The surface this antibody covers on its target, a DUF5753 domain-containing protein from Nocardia, combines strands, loops and a little helix, with hydrophobic side chains lying among charged ones. The structures and binding effects described here all come from computation, and none has been measured.

Target sequence: MIGIQSTSLGDESARWFMRDTGTVHLLSVRCGAKVTTLPSQPQLEEYRELSAPLRAEIRRRVDNAVRPAHTTPAS

Starting antibody variable domains: VH: EVKLDETGGGLVQPGRPMKLSCVASGFDFSDYAMNWVRQSPEKGLEWVAQINFEVVDYETYYSDSVKGRFTISRDDSKSSVYLQMNNLRAEDMGIYYCTSSDGGFNYWGQGTLVTVSA VL: DVVMTQTPLSLPVSLGDQASISCRSSQSLVFGNGDNLLHWYLQKPGQSPKLLIYKASNRYSGVPDRFSGSGSGTDFTLKISRVEAEDLGVYFCSQNKQFPITFGGGTKLEIK

Computed backbone of the complex, before any changes:
């Protein structure tokens, strides 16, 4: 379970959390000055209005937060 | 079996306060947002307030008609949600339901009647 | 605010008839990959509302298959294929795409 997090990419951002089941849910999204609050708390992948780059960045941060670190990355 | 039991309604004079309580059982209360929804003949069903759960820092939202006058709160150790209503008005009269929130209002209590004498 | 408008306000039927109830929203309720955040509730006489249909077309647990929901965007329909006495009451639509969460004014299904 991960409490409220904020992730930004350019002038876009989102607030999200993770349930004990591992599902990631959106609370609100921002594009520039406009904030949209999401009463349904959709799963990250259900909210297709979220830009693809921001969705990928959130997924990356979730994956990093719940996985053991690797000591020897390729390259 | 899921149960939501509202209490605290009754007759109140305009301008006076009242506090509603709702006790939940039969589900993992601490994992759900909780709401108050009221019903009157004039306005039908009207969402009043929502309180989120601990993972979402118990964030609260209010309809404009009650903002600044009503406060929603919860006590997860008692599986209870509360609505503190201050400065009650005639338009606040109705049956108040507590509801759980997971995509829609999937559990409803039986309601408690609030009567505001004008 | 998203305004939810239901028609008709009253729908008199005979038992066994098909019934059809309309709900319109002032804004699109389309969400994500085509889901619509429109829900239907039934309030039987003397009872609290109960969830009937969620996300426009999905029957909630224990709801008979004579109930069906359809529609997308701003126009939604609830149909009852063969009305039974236990179906009588007031039907409400609701949206939770955005705050404030809003309800339609209700449609009373009653016997002619």
């Amino acid at each position: 379970m991960i409490g409220i997090q904020s992730t930004s990419l350019g002038d876009e951002s989102a607030r999200w959390f993770m349930r004990d089941t591992g599902t990631v849910h959106l609370l609100s999204v921002r594009c520039g000055a406009k904030v949209t609050t999401l009463p349904s708390q959709p799963q990250l992948e259900e909210y297709r209005e979220l830009s693809a780059p921001l969705r990928a960045e959130i997924r990356r941060r979730v994956d990093n937060a719940v996985r053991p670190a690797h000591t020897t990355p390729a390259s | 079996e899921v149960k939501l039991d509202e209490t605290g309604g009754g007759l109140v004079q305009p301008g006076r306060p009242m506090k509603l309580s709702c006790v939940a059982s039969g589900f993992d209360f601490s994992d759900y947002a909780m709401n108050w929804v009221r019903q009157s003949p004039e306005k039908g069903l009207e969402w009043v307030a929502q309180i989120n759960f601990e993972v979402v820092d118990y964030e609260t939202y209010y309809s404009d008609s009650v903002k600044g006058r009503f406060t929603i709160s919860r006590d997860d150790s008692k599986s209870s949600v509360y609505l503190q209503m201050n400065n009650l008005r005639a338009e606040d009269m109705g049956i108040y339901y507590c509801t759980s929130s997971d995509g829609g209002f999937n559990y409803w209590g039986q309601g408690t009647l609030v009567t505001v004498s004008a | 605010d998203v305004v939810m408008t239901q028609t008709p306000l009253s729908l008199p039927v005979s038992l066994g008839d098909q019934a059809s109830i309309s709900c319109r929203s002032s804004q699109s309720l389309v969400f994500g990959n085509g889901d619509n955040l429109l829900h239907w509730y039934l309030q039987k006489p003397g009872q609290s509302p109960k969830l009937l249909i969620y996300k426009a077309s999905n029957r909630y647990s224990g709801v008979p298959d004579r109930f069906s929901g359809s529609g997308s965007g701003t126009d939604f329909t609830l149909k009852i294929s063969r009305v039974e006495a236990e179906d009588l009451g007031v039907y409400f639509c609701s949206q939770n795409k955005q705050f404030p969460i809003t309800f339609g004014g209700g449609t009373k299904l009653e016997i002619k």

Numbering runs sequentially along each chain, not by an antibody convention. Antibody residues are marked heavy-chain or light-chain, and unmarked residues belong to the target. At the start, heavy-chain CDR-H2 lies over I4, F17 and L27, while the light chain meets the stretch from T37 to R48.

The first variant is heavy-chain V56L, at a valine that rests against I4, F17 and L27. The predicted binding outlook is negative, and the starting design remains the best so far. The variant has no reliable modelled pose, so we can only suspect that leucine is too long for this spot.

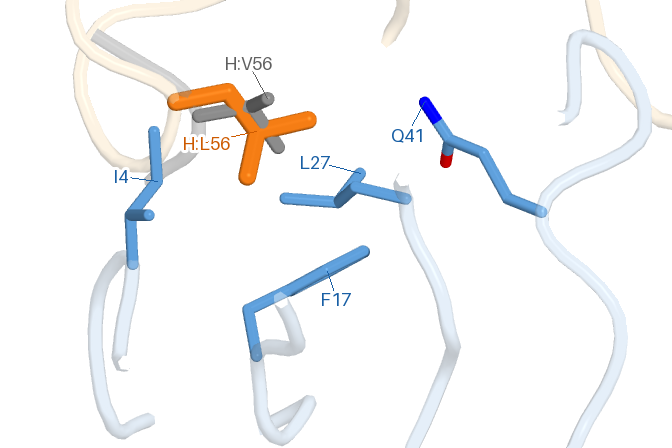
Heavy-chain V56L near I4, F17, L27 and Q41, with the old side chain in gray, the new one in orange and target residues in blue. The close-ups each come from a single predicted structure, whose polar contacts are dashed; the discussion ignores those that don't recur across predictions.

Heavy-chain D57A trims the neighboring aspartate, which leans on I4. This variant is predicted to bind about as strongly as the best design so far and is not kept. Alanine only grazes I4, but heavy-chain E59 now reaches I4 and light-chain I101 reaches P39, perhaps compensating.

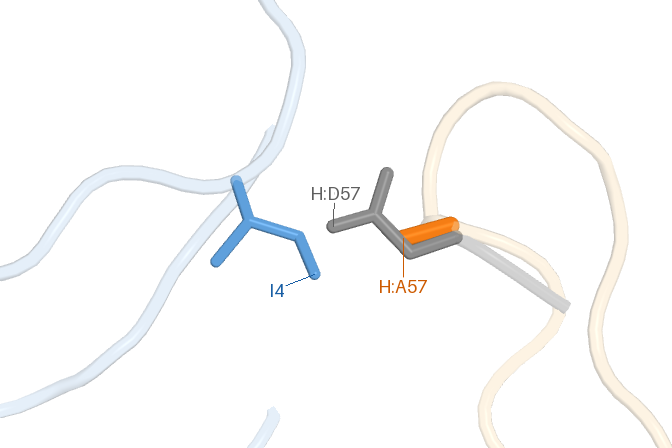
Heavy-chain D57A beside I4.

Heavy-chain V55K replaces a valine that touches M1 and F17. Given this mutation, the model expects improved binding, and it is carried forward. Lysine lies along R19 and forms a salt bridge with D20, so its length and charge plausibly suit this edge of the hydrophobic patch. Contacts also appear elsewhere, including light-chain L37 against S40.

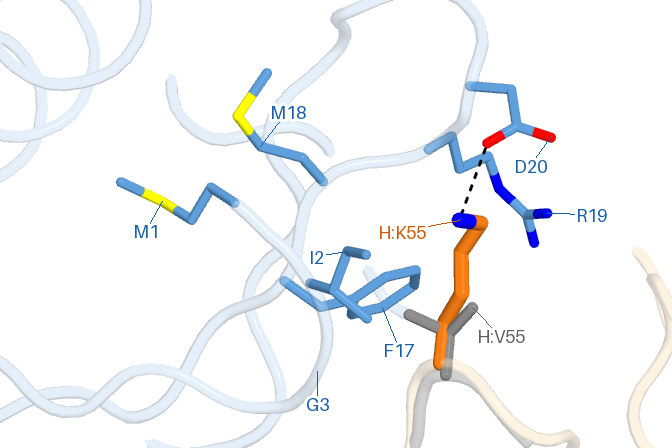
Heavy-chain V55K with M1, F17, R19 and D20.

Light-chain N96D puts a charge on a CDR-L3 residue that only brushes P39 and S40. With it in place, predicted binding stays about level, and asparagine is retained. Aspartate is just as peripheral, which may explain the tolerance, although light-chain L37 loses its contact with S40.

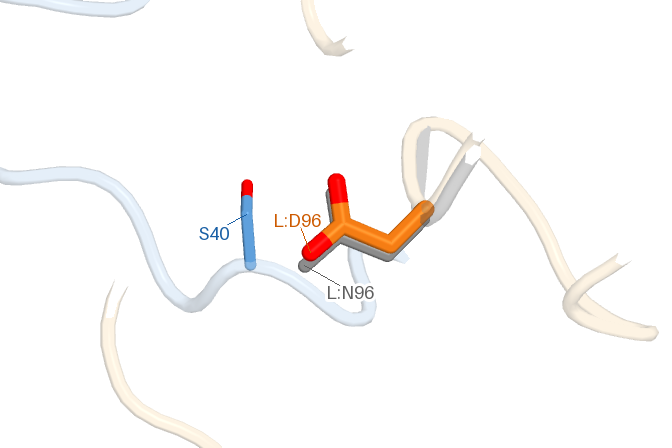
Light-chain N96D beside S40.

Light-chain L37R changes the CDR-L1 leucine that sits against S40. The predicted outlook is neutral, so the best design so far stands. Arginine hydrogen-bonds to S40 and forms a salt bridge with E46, while heavy-chain V56 loses I4. The cost of confining a flexible, charged side chain may cancel what the new bonds offer.

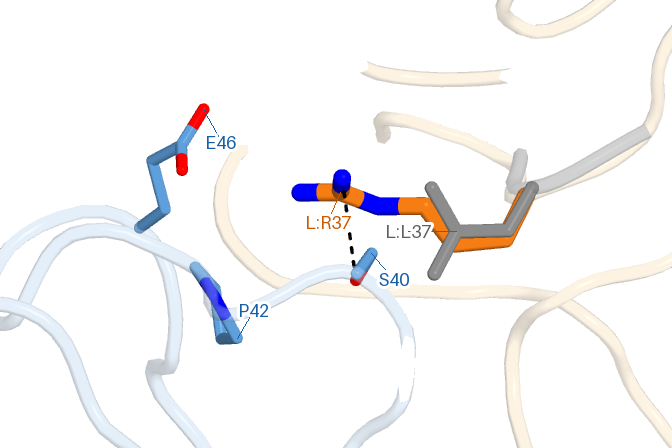
Light-chain L37R with S40, P42 and E46.

Heavy-chain V56L comes up again, now alongside heavy-chain K55, with the valine still against I4, F17 and L27. This variant is predicted to bind far more weakly than the best design so far and is dropped. Once more there is no trustworthy pose to inspect, but the result is consistent with a tight fit around valine.

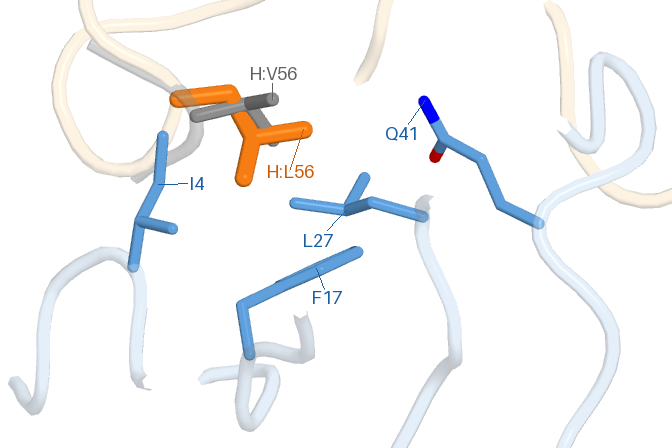
Heavy-chain V56L with I4, F17, L27 and Q41.

Heavy-chain D57V swaps the aspartate beside I4 for a branched hydrophobic residue. The model expects greatly diminished binding, so aspartate stays. No dependable pose emerges. Since alanine was tolerated, losing the charge is an unlikely cause; valine's branching may instead strain the loop.

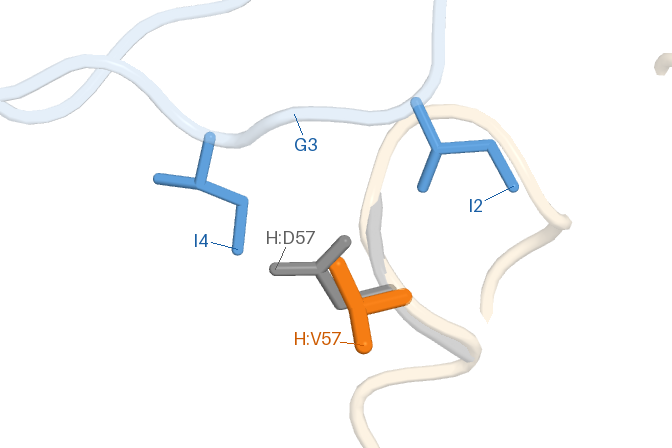
Heavy-chain D57V near I2, G3 and I4.

Light-chain L37Q returns to the leucine touching S40. With glutamine in place, predicted binding rises sharply, making this the best design so far. The amide hydrogen-bonds to S40, and nearby contacts shift: light-chain F31 trades E46 for L38, light-chain N33 meets E46, and light-chain G32 forms a backbone hydrogen bond with E49. Arginine also bonded to S40 without a gain, so the advantage may lie in a smaller, neutral partner that lets the loop settle.

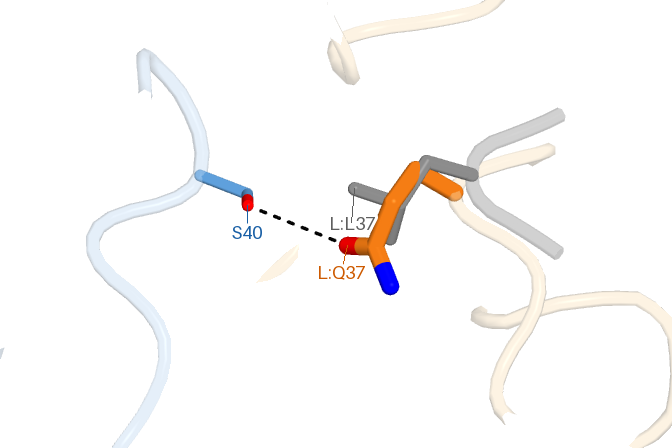
Light-chain L37Q beside S40.

Light-chain F31R removes an aromatic ring nestled against L38, P42 and Y47. The predicted outlook is strongly negative, and the ring is kept. Arginine touches Y47 and E49 but gives up L38 and P42, which suggests that this hydrophobic cluster needs a broad, nonpolar partner.

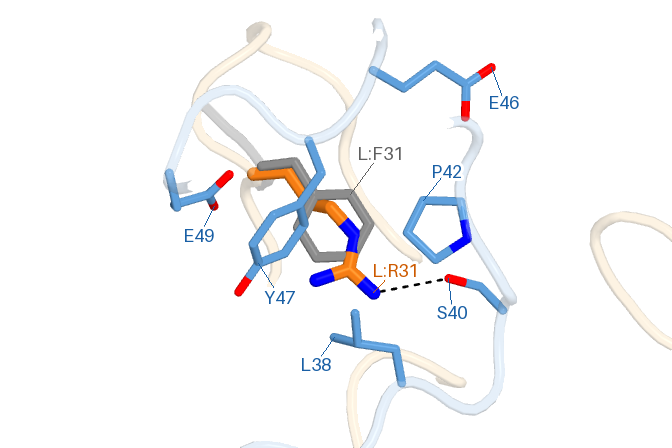
Light-chain F31R with L38, P42, Y47 and E49.

Heavy-chain K55V reverts the lysine, which at this stage touches F17, pairs with D20 and shares a backbone hydrogen bond with I4. The variant is predicted to bind about as strongly as the best design so far, and lysine stays. Valine regains M1 and F17, and light-chain K97 picks up a salt bridge with E49. These may offset the losses; the lysine's earlier advantage seems to depend on its context.

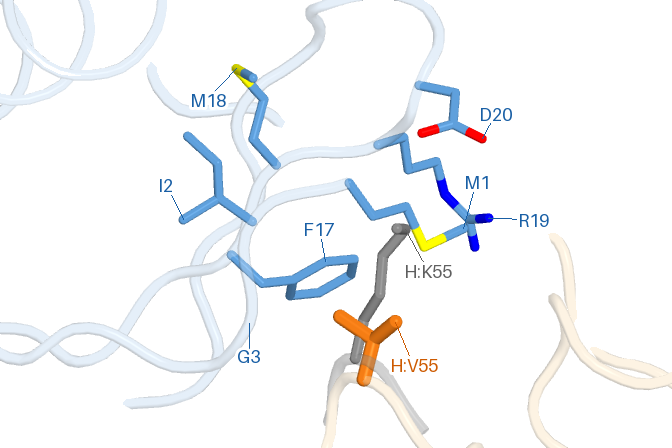
Heavy-chain K55V with M1, F17, R19 and D20.

Light-chain G32P alters the glycine whose backbone bonds to E49. Given proline here, the model expects diminished binding, and the mutation is discarded. Proline lies against R48 and E49, but the hydrogen bond is gone. Its ring removes the backbone NH and restricts a loop that may need glycine's freedom.

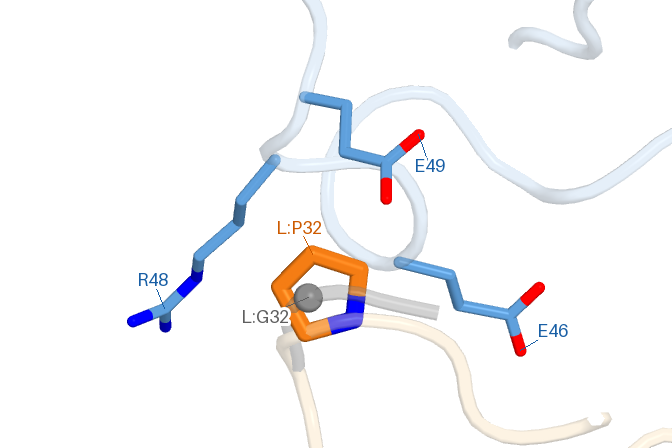
Light-chain G32P with E46, R48 and E49.

Light-chain G32F puts a large side chain on that same glycine next to E49. Predicted binding falls steeply, so glycine stays. Phenylalanine also contacts R48 and E49 without the hydrogen bond. Both substitutions suggest that added contact cannot make up for disturbing this part of the loop.

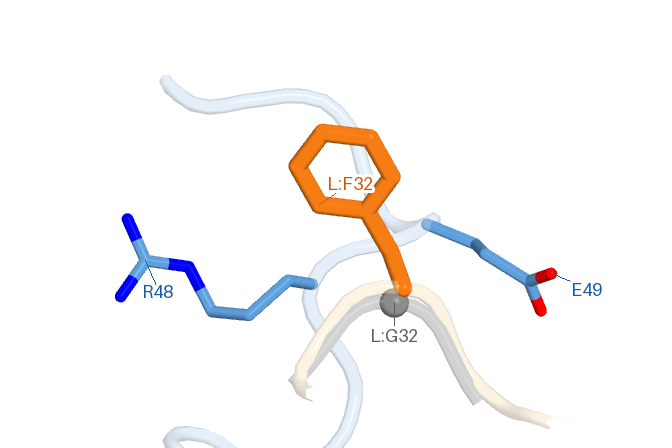
Light-chain G32F with R48 and E49.

The next variant combines light-chain N33S and light-chain I101A; the asparagine rests on E46, and the isoleucine just skims P39. The predicted outlook is neutral, and neither is adopted. Serine only grazes R48, alanine makes no lasting contact, and light-chain G32 loses its bond to E49. The two effects cannot be separated, but that bond looks dispensable, so the glycine may matter more for its size or flexibility.

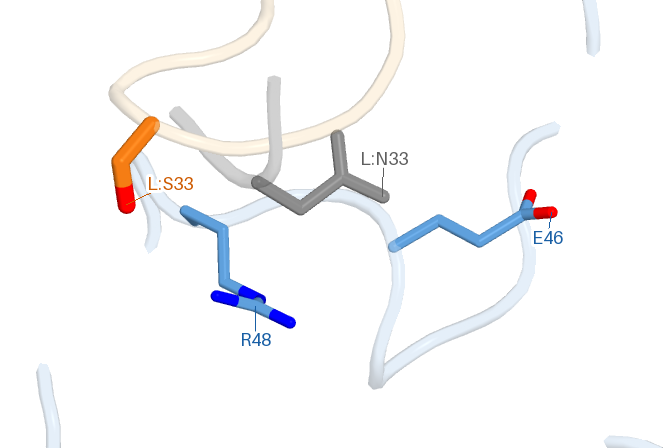
Light-chain N33S with E46 and R48.

Heavy-chain F53V shrinks the ring that lies against F17. This variant is predicted to bind much more weakly than the best design so far and is set aside. Valine makes no consistent contact with the target, and light-chain G32 again lets go of E49. Heavy-chain V56 regains I4, but that apparently cannot replace the aromatic pairing.

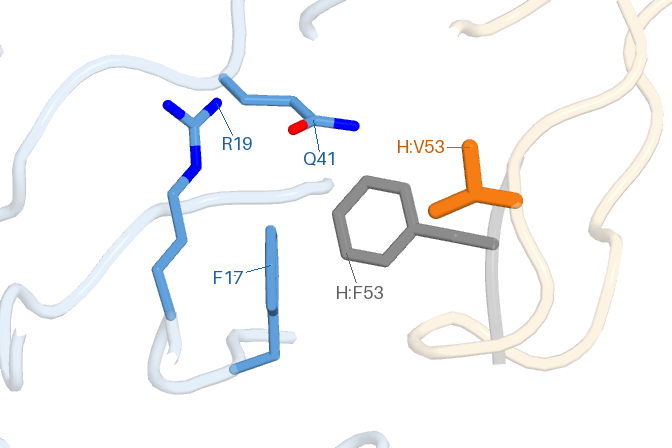
Heavy-chain F53V with F17, R19 and Q41.

Heavy-chain F53W instead enlarges the ring facing F17. The model expects diminished binding, so phenylalanine stays. Tryptophan touches both F17 and R19, while heavy-chain K55 exchanges its D20 salt bridge for a hydrogen bond to the R19 backbone. Keeping a ring probably limits the damage, but the extra bulk seems to displace its neighbors.

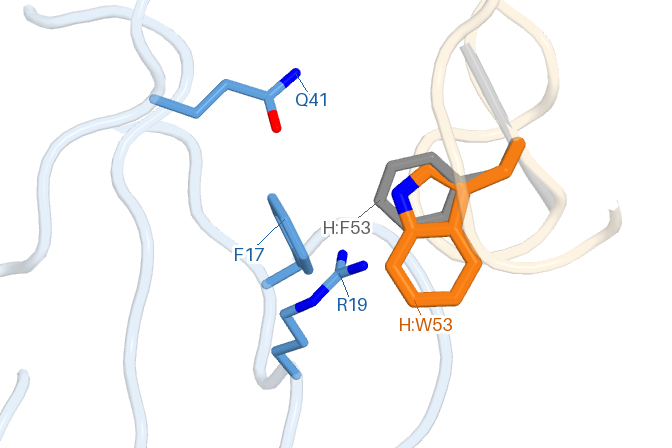
Heavy-chain F53W with F17, R19 and Q41.

Light-chain F99L changes the CDR-L3 ring that covers T37 and P39. With leucine in place, predicted binding falls, and the mutation is not kept. Leucine holds both contacts and adds a backbone hydrogen bond with T37. Despite gains elsewhere too, light-chain F31 loses L38, light-chain Q37 loses its bond to S40, and light-chain K55 loses its salt bridge with E46. The ring may help position the whole light chain.

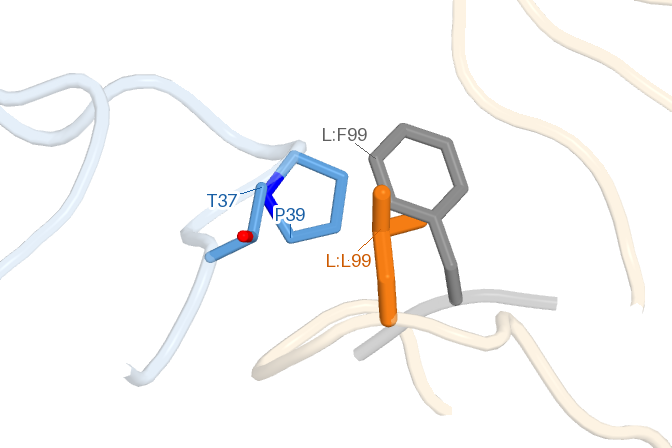
Light-chain F99L with T37 and P39.

Heavy-chain A33Q arrives together with light-chain D35I. The alanine has no stable target contact, and the aspartate sits near the similarly charged E46. The predicted outlook is positive, and both are carried forward. Glutamine hydrogen-bonds to the P39 backbone and isoleucine lies against E46, though light-chain G32 loses its bond to E49. The new bond, the relief of charge repulsion, or both could account for the gain.

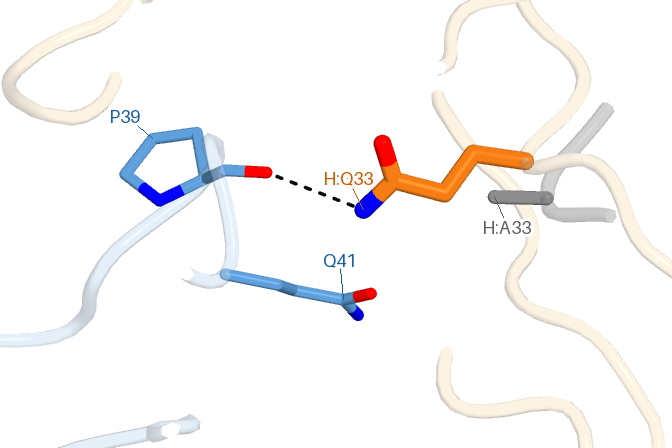
Heavy-chain A33Q with P39 and Q41.

That last variant is the best overall, carrying heavy-chain A33Q and V55K and light-chain D35I and L37Q. It has a confidently modelled interface and is predicted to bind far better than the starting design.

Final sequences: VH: EVKLDETGGGLVQPGRPMKLSCVASGFDFSDYQMNWVRQSPEKGLEWVAQINFEKVDYETYYSDSVKGRFTISRDDSKSSVYLQMNNLRAEDMGIYYCTSSDGGFNYWGQGTLVTVSA VL: DVVMTQTPLSLPVSLGDQASISCRSSQSLVFGNGINQLHWYLQKPGQSPKLLIYKASNRYSGVPDRFSGSGSGTDFTLKISRVEAEDLGVYFCSQNKQFPITFGGGTKLEIK

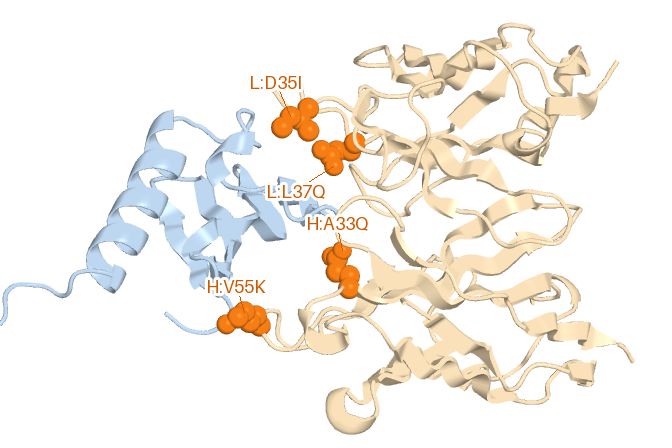
The final complex, with the target in pale blue, the antibody in pale orange and the side chains that differ from the start as orange spheres.

For this target, the predictions favor closely fitted hydrophobic residues at the main contacts: heavy-chain F53 against F17, heavy-chain V56 against F17 and L27, light-chain F31 against L38, P42 and Y47, and light-chain F99 over T37 and P39. Around them they favor neutral amides, with light-chain Q37 bonding to S40 and, as a pair, heavy-chain Q33 reaching the P39 backbone and light-chain I35 replacing an acid near E46. Heavy-chain K55 suits D20, although valine does about as well once light-chain Q37 is present. The untested heavy-chain N52, heavy-chain E59 and light-chain K55 supply polar partners for Q41, R15 and E46.

The predictions argue against resizing the hydrophobic anchors, putting arginine in place of light-chain F31, introducing valine at heavy-chain position 57, or replacing light-chain G32 with something rigid or bulky. An added contact or salt bridge does not by itself earn a predicted gain, so check what each mutation does to its neighbors.